# Reading a nanobody's grip on a cupin-barrel protein

## The starting design and how it sits

Our target is a Cupin 2 conserved barrel domain-containing protein, a member of a family built around a small beta-barrel. Everything said here about structure or binding is computed, and nothing has been measured at the bench.

Target sequence: MKKPFRYFKDLRGEIQKFSCKGAEFNLIFTKKGAYRSGDVHKSAQYDIILKGGFEITMRKGKKNVKIRAGKNRLVVIPKNTPHLFRAMKDSVMIEWWDGKFEAAYYMPYRKIVEESIARAKKGR

Our binder is a nanobody, numbered straight along its chain rather than by an antibody scheme.

Starting design: QVQLQESGGGLVQAGGSLRLSCAASGSIFDSYQDGWYRQAPGKQREFVAISFGGDPKYAGSVKGRFTISRDNAKNTVYLQMNSLEPEDTAVYYCNVRDEDFPYWGQGTQVTVSA

A model of the two together, with the target as the first chain:
């Protein structure tokens, strides 16, 4: 049984990173109302919702497309697709990519994430 | 906790070069992703360059002209900008990312005259 090789926690919850035989994936805990991502990847992203649910916004062309995903749903974020996650309740997901992790921020979405983090720190 | 401060901006003629520096006040680990972003007047801040694990990626408009790097001994991230064009005029922001947690600099102005 392997422990996460990295553990990150903030006011939104936590991310546990695992690596097994060259595969990397995240186990992600997100508190209700918190935002994550606001970025884009060269690789496709996959998320399986284990508990709770997310509202997911994707930038497809010039449109913001929103979907909602709950327990036992596989979400596929196509490569080069800016995306934003908001937990509709306390949520758990597993996340991975079909390539090495890298991310560039998509600032229209990332600003929402950063403003949300700033408000949480102020409110404790 | 990391605080970032950019330097090296300024006025340069088209075709010229500048090197931006981003000094960190705290440790920058190998697991952190480095980045540079820019914001031109009236536009959204946009991606310029990132590097994670020594694998740099660039916006199409700067590929082949800009180079991101890090000097761990100096705790500093760099952006080498060559063959500058007036369209590169912007405030340049350094970013260091610990997973989903960003550290941002305050920005440095780069102005490229025709």
């Amino acid at each position: 049984m392997k422990k996460p090789f990295r553990y990150f926690k903030d006011l939104r919850g936590e991310i546990q990173k695992f690596s097994c035989k060259g595969a990397e994936f995240n186990l992600i805990f997100t508190k209700k109302g918190a935002y994550r991502s606001g970025d884009v990847h060269k690789s496709a992203q996959y998320d399986i919702i284990l508990k709770g649910g997310f509202e997911i916004t994707m930038r497809k062309g010039k449109k913001n497309v929103k979907i909602r995903a709950g327990k036992n749903r596989l979400v596929v974020i196509p490569k080069n697709t800016p995306h934003l996650f908001r937990a509709m309740k306390d949520s758990v997901m597993i996340e991975w990519w079909d390539g090495k992790f890298e991310a560039a921020y998509y600032m229209p979405y990332r600003k929402i994430v950063e403003e949300s983090i700033a408000r949480a720190k102020k409110g404790r | 906790q990391v605080q970032l401060q950019e330097s090296g901006g300024g006025l340069v003629q088209a075709g010229g070069s500048l090197r931006l520096s981003c000094a960190a006040s705290g440790s920058i680990f190998d697991s952190y992703q480095d980045g540079w972003y820019r914001q031109a007047p009236g536009k959204q801040r946009e991606f310029v360059a990132i590097s994670f694990g020594g694998d740099p990626k660039y916006a199409g408009s700067v590929k082949g002209r800009f180079t991101i790097s890090r000097d761990n001994a100096k705790n500093t991230v760099y952006l080498q900008m060559n063959s500058l064009e007036p369209e590169d005029t912007a405030v340049y922001y350094c970013n260091v990312r610990d997973e989903d947690f960003p550290y941002w600099g305050q920005g440095t102005q780069v102005t490229v005259s025709a």

How does it sit? In the model, its first loop reaches the target's Arg6 and Ala103, with the Gln33 side chain hydrogen-bonding to the backbone of Ala103. The second loop lays Ile50 on the target's Ala103 and Ala104, and Phe52 on its Phe101. The third loop is rich in charge: Asp98 pairs with the target's Arg6, Glu99 with its Lys17, and Asp100 with its Arg12, Arg36 and Arg110. Behind the loops, framework residues Tyr37, Arg45 and Trp104 cover the target's Tyr105 and Met107. At each step we ask how a variant compares with the best design so far, which we call the reference.

## The third loop and its neighbours

Do Ile50 to Leu, Asn95 to Gly, Asp98 to Ser and Phe101 to Leu, made together, compromise binding relative to the reference?

Result: yes, the prediction is a plain loss, and the starting design stays the reference. There, Asp98 pairs with the target's Arg6, while Phe101 lies against its Phe8. The variant's own placement is too uncertain to read new contacts. Serine has no charge to offer Arg6, which may contribute, but four changes share this result.

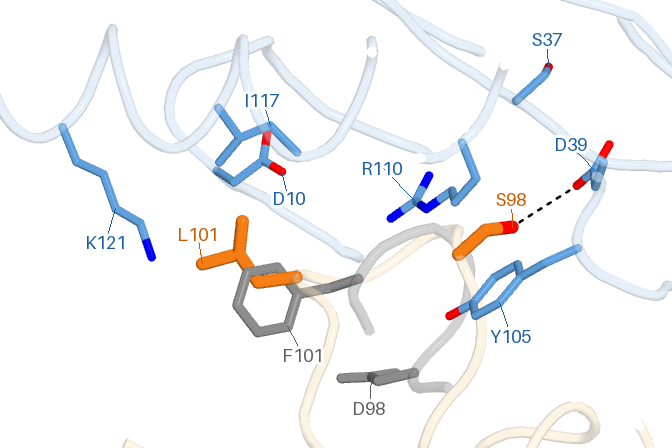
Close-up of Phe101 to Leu and Asp98 to Ser, old side chains gray, new ones orange, and target residues including Asp39, Tyr105 and Arg110 blue. Only one of the repeated predictions is pictured each time, with dashes for its possible hydrogen bonds; the description keeps to bonds found in a majority of the models.

If we swap in Tyr32 to Trp, Gln33 to Tyr, Asp100 to Gly and Pro102 to Arg, does the binder hold onto the target any differently?

Result: yes, it is predicted to lose hold, plainly, and the reference is unchanged. Gln33 gives up its place beside the target's Ala103, and Asp100 its salt bridges to three target arginines. Pro102 had rested near the target's Arg110, so an arginine there probably brings unwelcome like charge. The model doesn't settle on a docking for the variant, so this stays a guess.

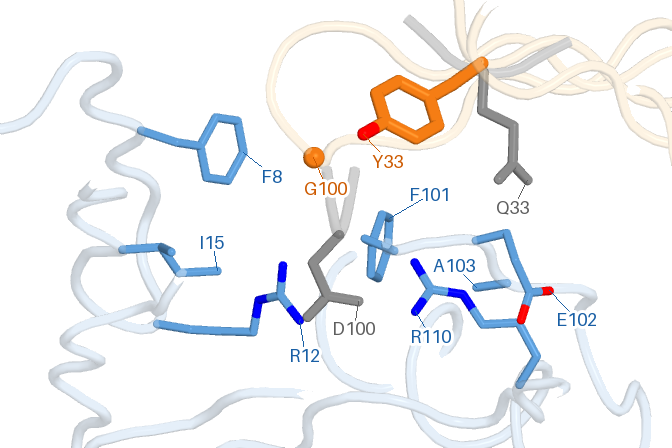
Close-up of Asp100 to Gly and Gln33 to Tyr, laid onto the earlier design's pose, with target residues including Arg12, Ala103 and Arg110.

Is the variant with Phe52 to Leu and Pro102 to Leu a poorer binder of the target than the reference?

Result: yes, a plainly poorer binder by prediction, so neither change is kept. Phe52, in the second loop, lies on the target's Phe101; Pro102, in the third, touches its Tyr105 and Arg110. Leucine is greasy but not aromatic, which may suit Phe101 less well. With no dependable view of the new interface, we can't divide the blame.

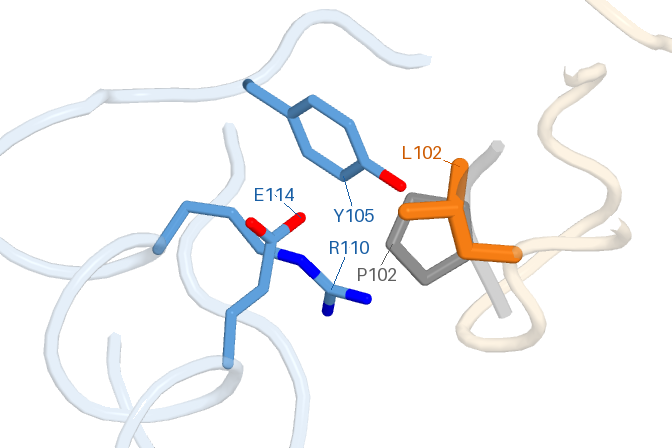
Close-up of Pro102 to Leu, with the target's Tyr105, Arg110 and Glu114.

With respect to the target, would you kindly let me know whether Tyr32 to Phe with Gln33 to Tyr is predicted to be an improvement on the reference?

Result: no, a plain step backward, and the starting design remains in place. Tyr32 only grazes the target's Arg6, whereas Gln33 bonds to the backbone of its Ala103. Tyrosine is much bulkier than glutamine and may fit poorly there. That is an inference, since the variant's position on the target is unclear.

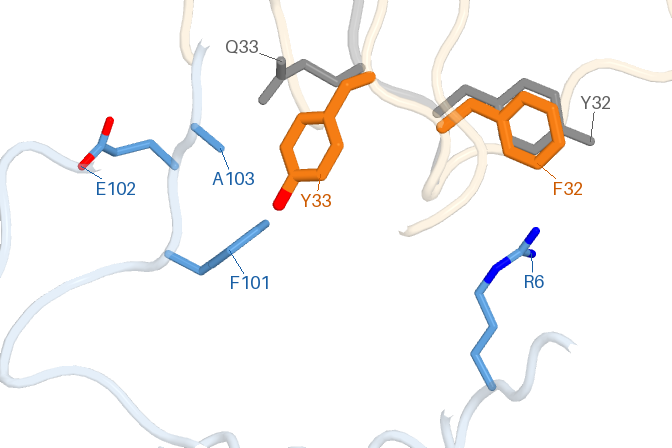
Close-up of Gln33 to Tyr and Tyr32 to Phe, with the target's Arg6, Phe101, Glu102 and Ala103.

## Charged residues and the first loop

Do Arg97 to Lys and Glu99 to Asp, both in the third loop, compromise binding relative to the reference?

Result: no, the pair is predicted to be a plain improvement, and both changes carry forward. Arg97 had paired with the target's Asp39 but also sat near its Arg110, like charge beside like. Lys97 instead hydrogen-bonds to the backbone of the target's Ala103 and lies along its Tyr105. Asp99 keeps the salt bridge to the target's Lys17 and meets its Phe8. Easing the crowding of positive charge may help, though the two changes aren't separated.

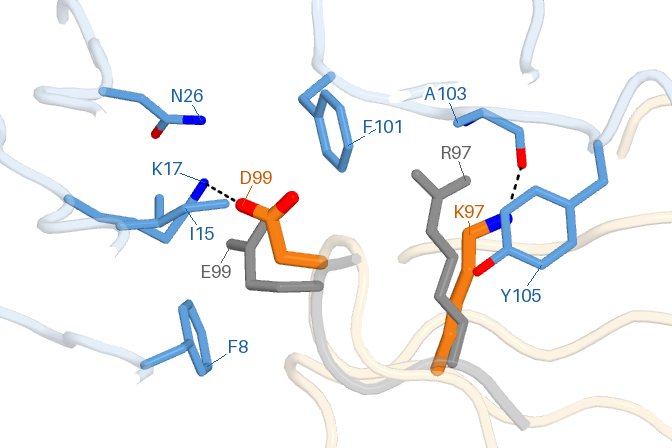
Close-up of Glu99 to Asp and Arg97 to Lys, with target residues including Phe8, Lys17, Ala103 and Tyr105.

If we swap in Asp55 to Pro and Asp98 to Glu, does the binder hold onto the target any differently?

Result: yes, it is predicted to lose hold by a wide margin, and the reference stands. In the second loop, Asp55 pairs with the target's Lys42, and proline cannot replace that charge. Glutamate at 98 does keep the charge that faces the target's Arg6, but it is longer. The model gives no reliable docking from which to tell which change matters more.

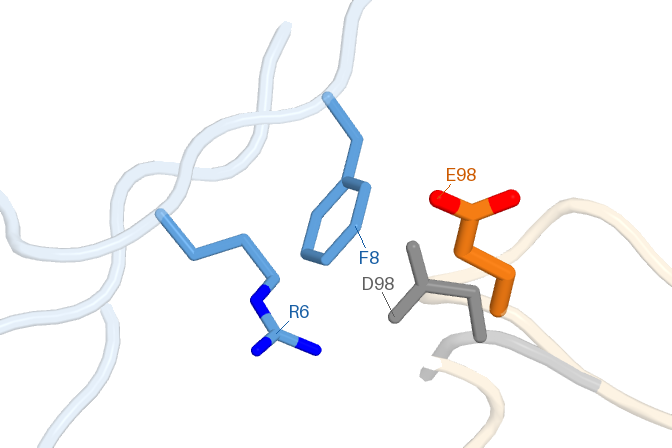
Close-up of Asp98 to Glu, laid onto the earlier design's pose, with the target's Arg6 and Phe8.

Is the variant with Gln33 to Asn and Asp34 to Met a poorer binder of the target than the reference?

Result: yes, a far poorer one by prediction, and both changes are dropped. Gln33 bonds to the backbone of the target's Ala103, while Asp34 has no lasting contact with the target at all. Asparagine is also polar, so loss of polarity at 33 is no explanation. The contacts leave this result unexplained.

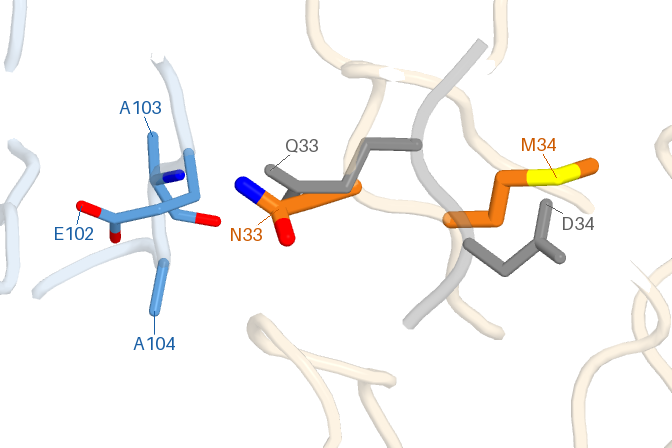
Close-up of Gln33 to Asn and Asp34 to Met, with the target's Glu102, Ala103 and Ala104.

With respect to the target, would you kindly let me know whether Gln33 to Asn, Gly54 to Ser and Lys97 to Leu are together predicted to be an improvement on the reference?

Result: no, a large step backward, so the reference keeps Gln33, Gly54 and Lys97. Both Gln33 and Lys97 bond to the backbone of the target's Ala103, and leucine's side chain cannot make such a bond. That may cost something, but Gly54 touches nothing steadily, and the variant's placement is too doubtful to apportion the loss.

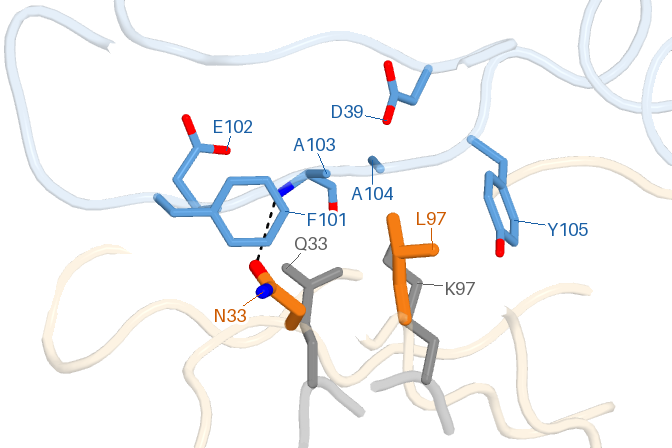
Close-up of Lys97 to Leu and Gln33 to Asn, with target residues including Glu102, Ala103 and Tyr105.

## The second and third loops together

Do Lys57 to Asn, Lys97 to Leu and Asp100 to Pro compromise binding relative to the reference?

Result: no, they are predicted to be a large improvement, and all three carry forward. Asp100 loses its salt bridges to the target's Arg12 and Arg110, yet Pro100 now rests on its Phe8 and Ile15. Asn57 keeps contact with the target's Lys42 but drops a salt bridge to its Glu102, and Leu97 only lightly meets Ala103 and Tyr105. A nonpolar residue beside Phe8 and Ile15 is a plausible benefit, though the trio shares the credit.

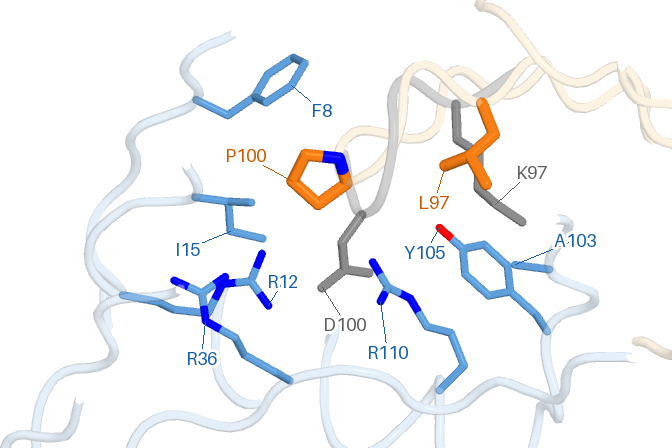
Close-up of Asp100 to Pro and Lys97 to Leu, with target residues including Phe8, Arg12, Ile15 and Arg110.

If we swap in Asp55 to Ser and Asp98 to Gly, does the binder hold onto the target any differently?

Result: yes, a large loss of hold is predicted, and the reference is untouched. Asp55 now pairs with the target's Lys100, and Asp98 still pairs with its Arg6. Neither serine nor glycine carries a charge, so both salt bridges should go. The variant's docking is not trustworthy enough to confirm it.

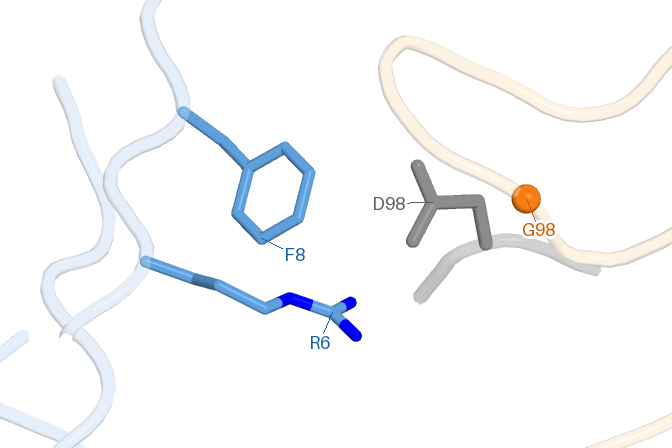
Close-up of Asp98 to Gly, laid onto the earlier design's pose, with the target's Arg6 and Phe8.

Is the variant with Asp55 to Ser and Pro102 to Gly a poorer binder of the target than the reference?

Result: yes, far poorer by prediction, and neither change stays. Ser55 hardly reaches the target's Lys100, where Asp55 made a salt bridge. Gly102 trades proline's contact with the target's Tyr105 for a hydrogen bond from its own backbone. Trp104 even gains contact with the target's Met107 and Glu114. The lost charge pair at 55 is a likely factor, but not an isolated one.

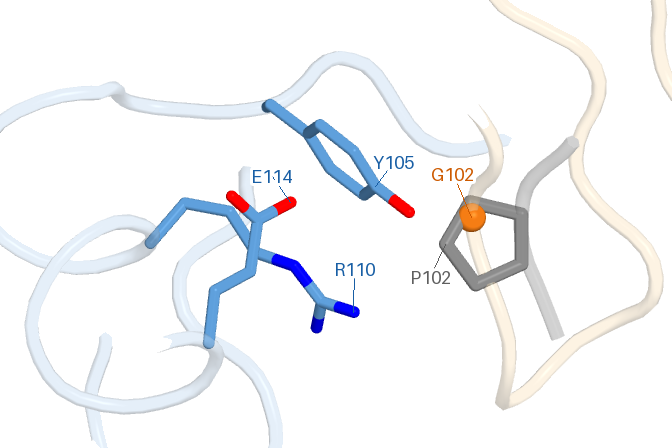
Close-up of Pro102 to Gly, with the target's Tyr105, Arg110 and Glu114.

## Around the target's Ala103 strand

With respect to the target, would you kindly let me know whether Gln33 to Asn with Pro102 to Ser is predicted to be an improvement on the reference?

Result: yes, a plain improvement, and both changes carry forward. Asn33 keeps the side-chain bond to the backbone of the target's Ala103 and also touches its Glu102. Ser102 hydrogen-bonds to the target's Tyr105. The whole binder moves somewhat: Phe52 leaves the target's Phe101 for its Lys42, and Gln44 reaches its Lys111. Serine's polarity may suit Tyr105, but asparagine failed in earlier company, so its value seems to depend on the surroundings.

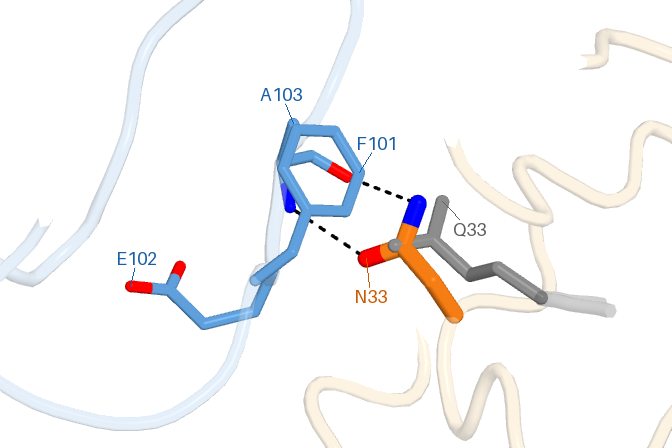
Close-up of Gln33 to Asn, with the target's Phe101, Glu102 and Ala103.

Do Gly54 to Ser and Pro56 to Thr, in the second loop, compromise binding relative to the reference?

Result: yes, by a large margin in the prediction, so the reference keeps Gly54 and Pro56. Neither original residue has a steady partner, and Thr56 merely brushes the target's Lys42. Around them, Asp55 loses its salt bridge to Lys42, and Phe52 its contact with the target's Ala103. These losses fit the direction, but hardly account for the size of the drop.

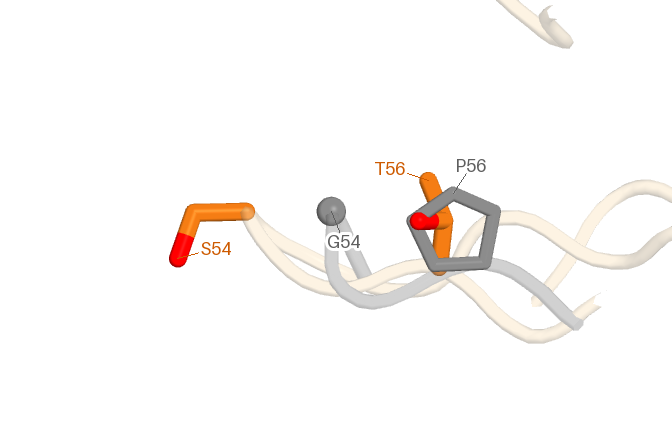
Close-up of Pro56 to Thr and Gly54 to Ser, with no target residue near enough to be drawn.

If we swap in Asp30 to Ser, Ile50 to Gln, Gly53 to Thr and Gly54 to Ser, does the binder hold onto the target any differently?

Result: yes, it is predicted to hold on plainly better, and all four changes carry forward. The Gln50 side chain bonds to the backbone of the target's Ala103 while still touching Ala104. Thr53 hydrogen-bonds to the target's Glu102 through both backbone and side chain, where Gly53 had no steady contact. Ser30 and Ser54 add little. The new polar bonds may outweigh the loss, once more, of the salt bridge between Asp55 and the target's Lys42.

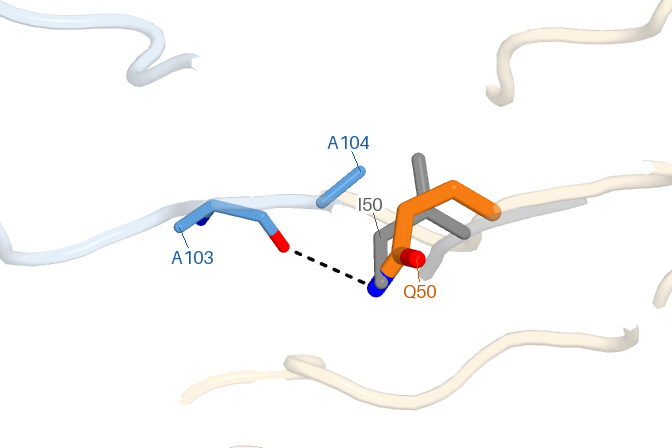
Close-up of Ile50 to Gln, with the target's Ala103 and Ala104.

## The tip of the third loop and its support

Is the variant with Gln50 to Met, Thr53 to Ile, Pro100 to Val and Ser102 to Asp a poorer binder of the target than the reference?

Result: yes, far poorer by prediction, and the reference holds. Met50 and Ile53 cannot make the side-chain hydrogen bonds that Gln50 and Thr53 make to the target's Ala103 and Glu102, a likely part of the loss. Yet Val100 keeps proline's contacts, and Asp102 even adds a salt bridge to the target's Arg110. More contacts, evidently, need not mean a better prediction.

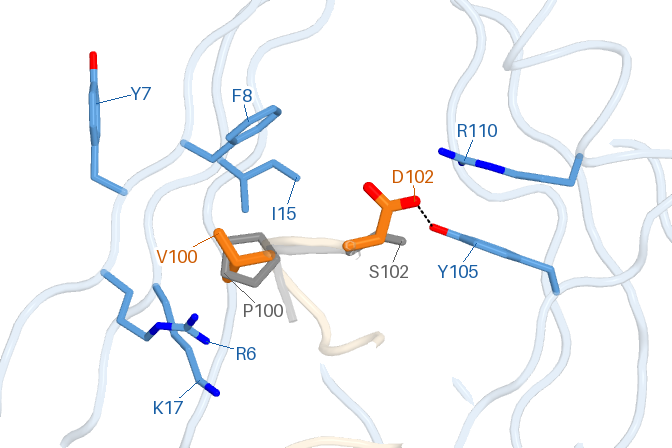
Close-up of Pro100 to Val and Ser102 to Asp, with target residues including Phe8, Ile15, Tyr105 and Arg110.

With respect to the target, would you kindly let me know whether Asn33 to His, Asp98 to Gln and Pro100 to Val are together predicted to be an improvement on the reference?

Result: no, a large step backward, and none is adopted. Gln98 is uncharged and loses the target's Arg6 altogether, probably a real cost. Asp99 takes up a salt bridge to Arg6 instead, but gives up its hydrogen bond to the target's Asn26. His33 loses the bond to Ala103, and Val100 the contact with Arg6.

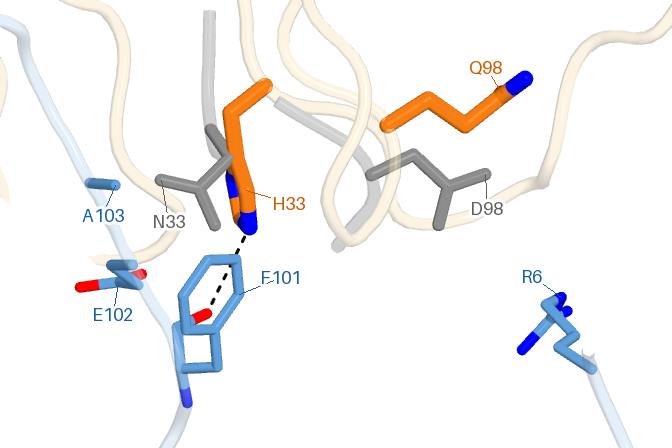
Close-up of Asn33 to His and Asp98 to Gln, with the target's Arg6, Phe101, Glu102 and Ala103.

Do Thr53 to Asn, Asp98 to Glu and Phe101 to Val compromise binding relative to the reference?

Result: yes, a plain loss is predicted, and the reference is kept. Asn53 loses both hydrogen bonds to the target's Glu102. Glu98 keeps its salt bridge to the target's Arg6, so that charge pair cannot explain the drop. Val101 still meets the target's Phe8 but no longer its Arg6; being smaller and not aromatic, it may cover less. Asp55 regains its salt bridge to the target's Lys42, without rescuing the design.

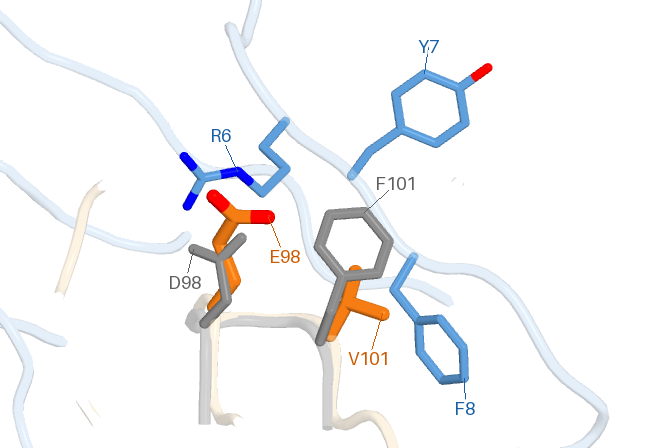
Close-up of Phe101 to Val and Asp98 to Glu, with the target's Arg6, Tyr7 and Phe8.

The best design overall is therefore the one that gained Ser30, Gln50, Thr53 and Ser54, on top of Asn33, Asn57, Leu97, Asp99, Pro100 and Ser102. It is predicted to be far better than the start.

Final design: QVQLQESGGGLVQAGGSLRLSCAASGSIFSSYNDGWYRQAPGKQREFVAQSFTSDPNYAGSVKGRFTISRDNAKNTVYLQMNSLEPEDTAVYYCNVLDDPFSYWGQGTQVTVSA

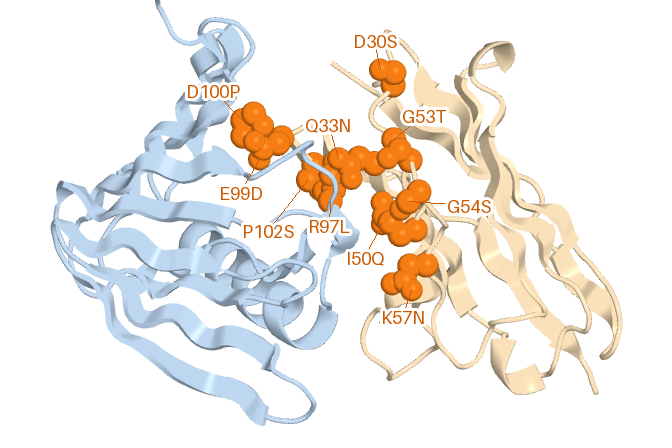
The whole final complex, target pale blue and binder pale orange, with side chains that differ from the start as orange spheres.

## What this target wants from a binder

What should we take away? The predictions favor acids at the tip of the third loop: Asp98 facing the target's Arg6, and Asp99 facing its Lys17. Every replacement tried at 98 falls, even glutamate, though always alongside other changes. Next to them, the target's Phe8 and Ile15 favor Pro100 and an aromatic Phe101; glycine or valine at 100, and leucine or valine at 101, all sit in losing combinations.

Along the target's strand from Glu102 to Tyr105, the predictions favor modest polar side chains: Asn33 and Gln50 for the backbone of Ala103, Thr53 for Glu102, and Ser102 for Tyr105. Asn33 helps only in some company, and so does Ser54. Leu97 suits the final setting but appears in one failure as well. The framework's Tyr37 and Trp104 on Tyr105, with Arg45 on Met107, complete the footing and are never varied.

What is best avoided? Bulky tyrosine at 33, arginine at 102 near the target's Arg110, and greasy residues at 50 and 53 once polar ones are bonding there. Asp55 is worth keeping, since proline and serine both accompany large losses, although its salt bridge comes and goes. Most changes travel in groups, so these are leanings to test one at a time, not settled rules.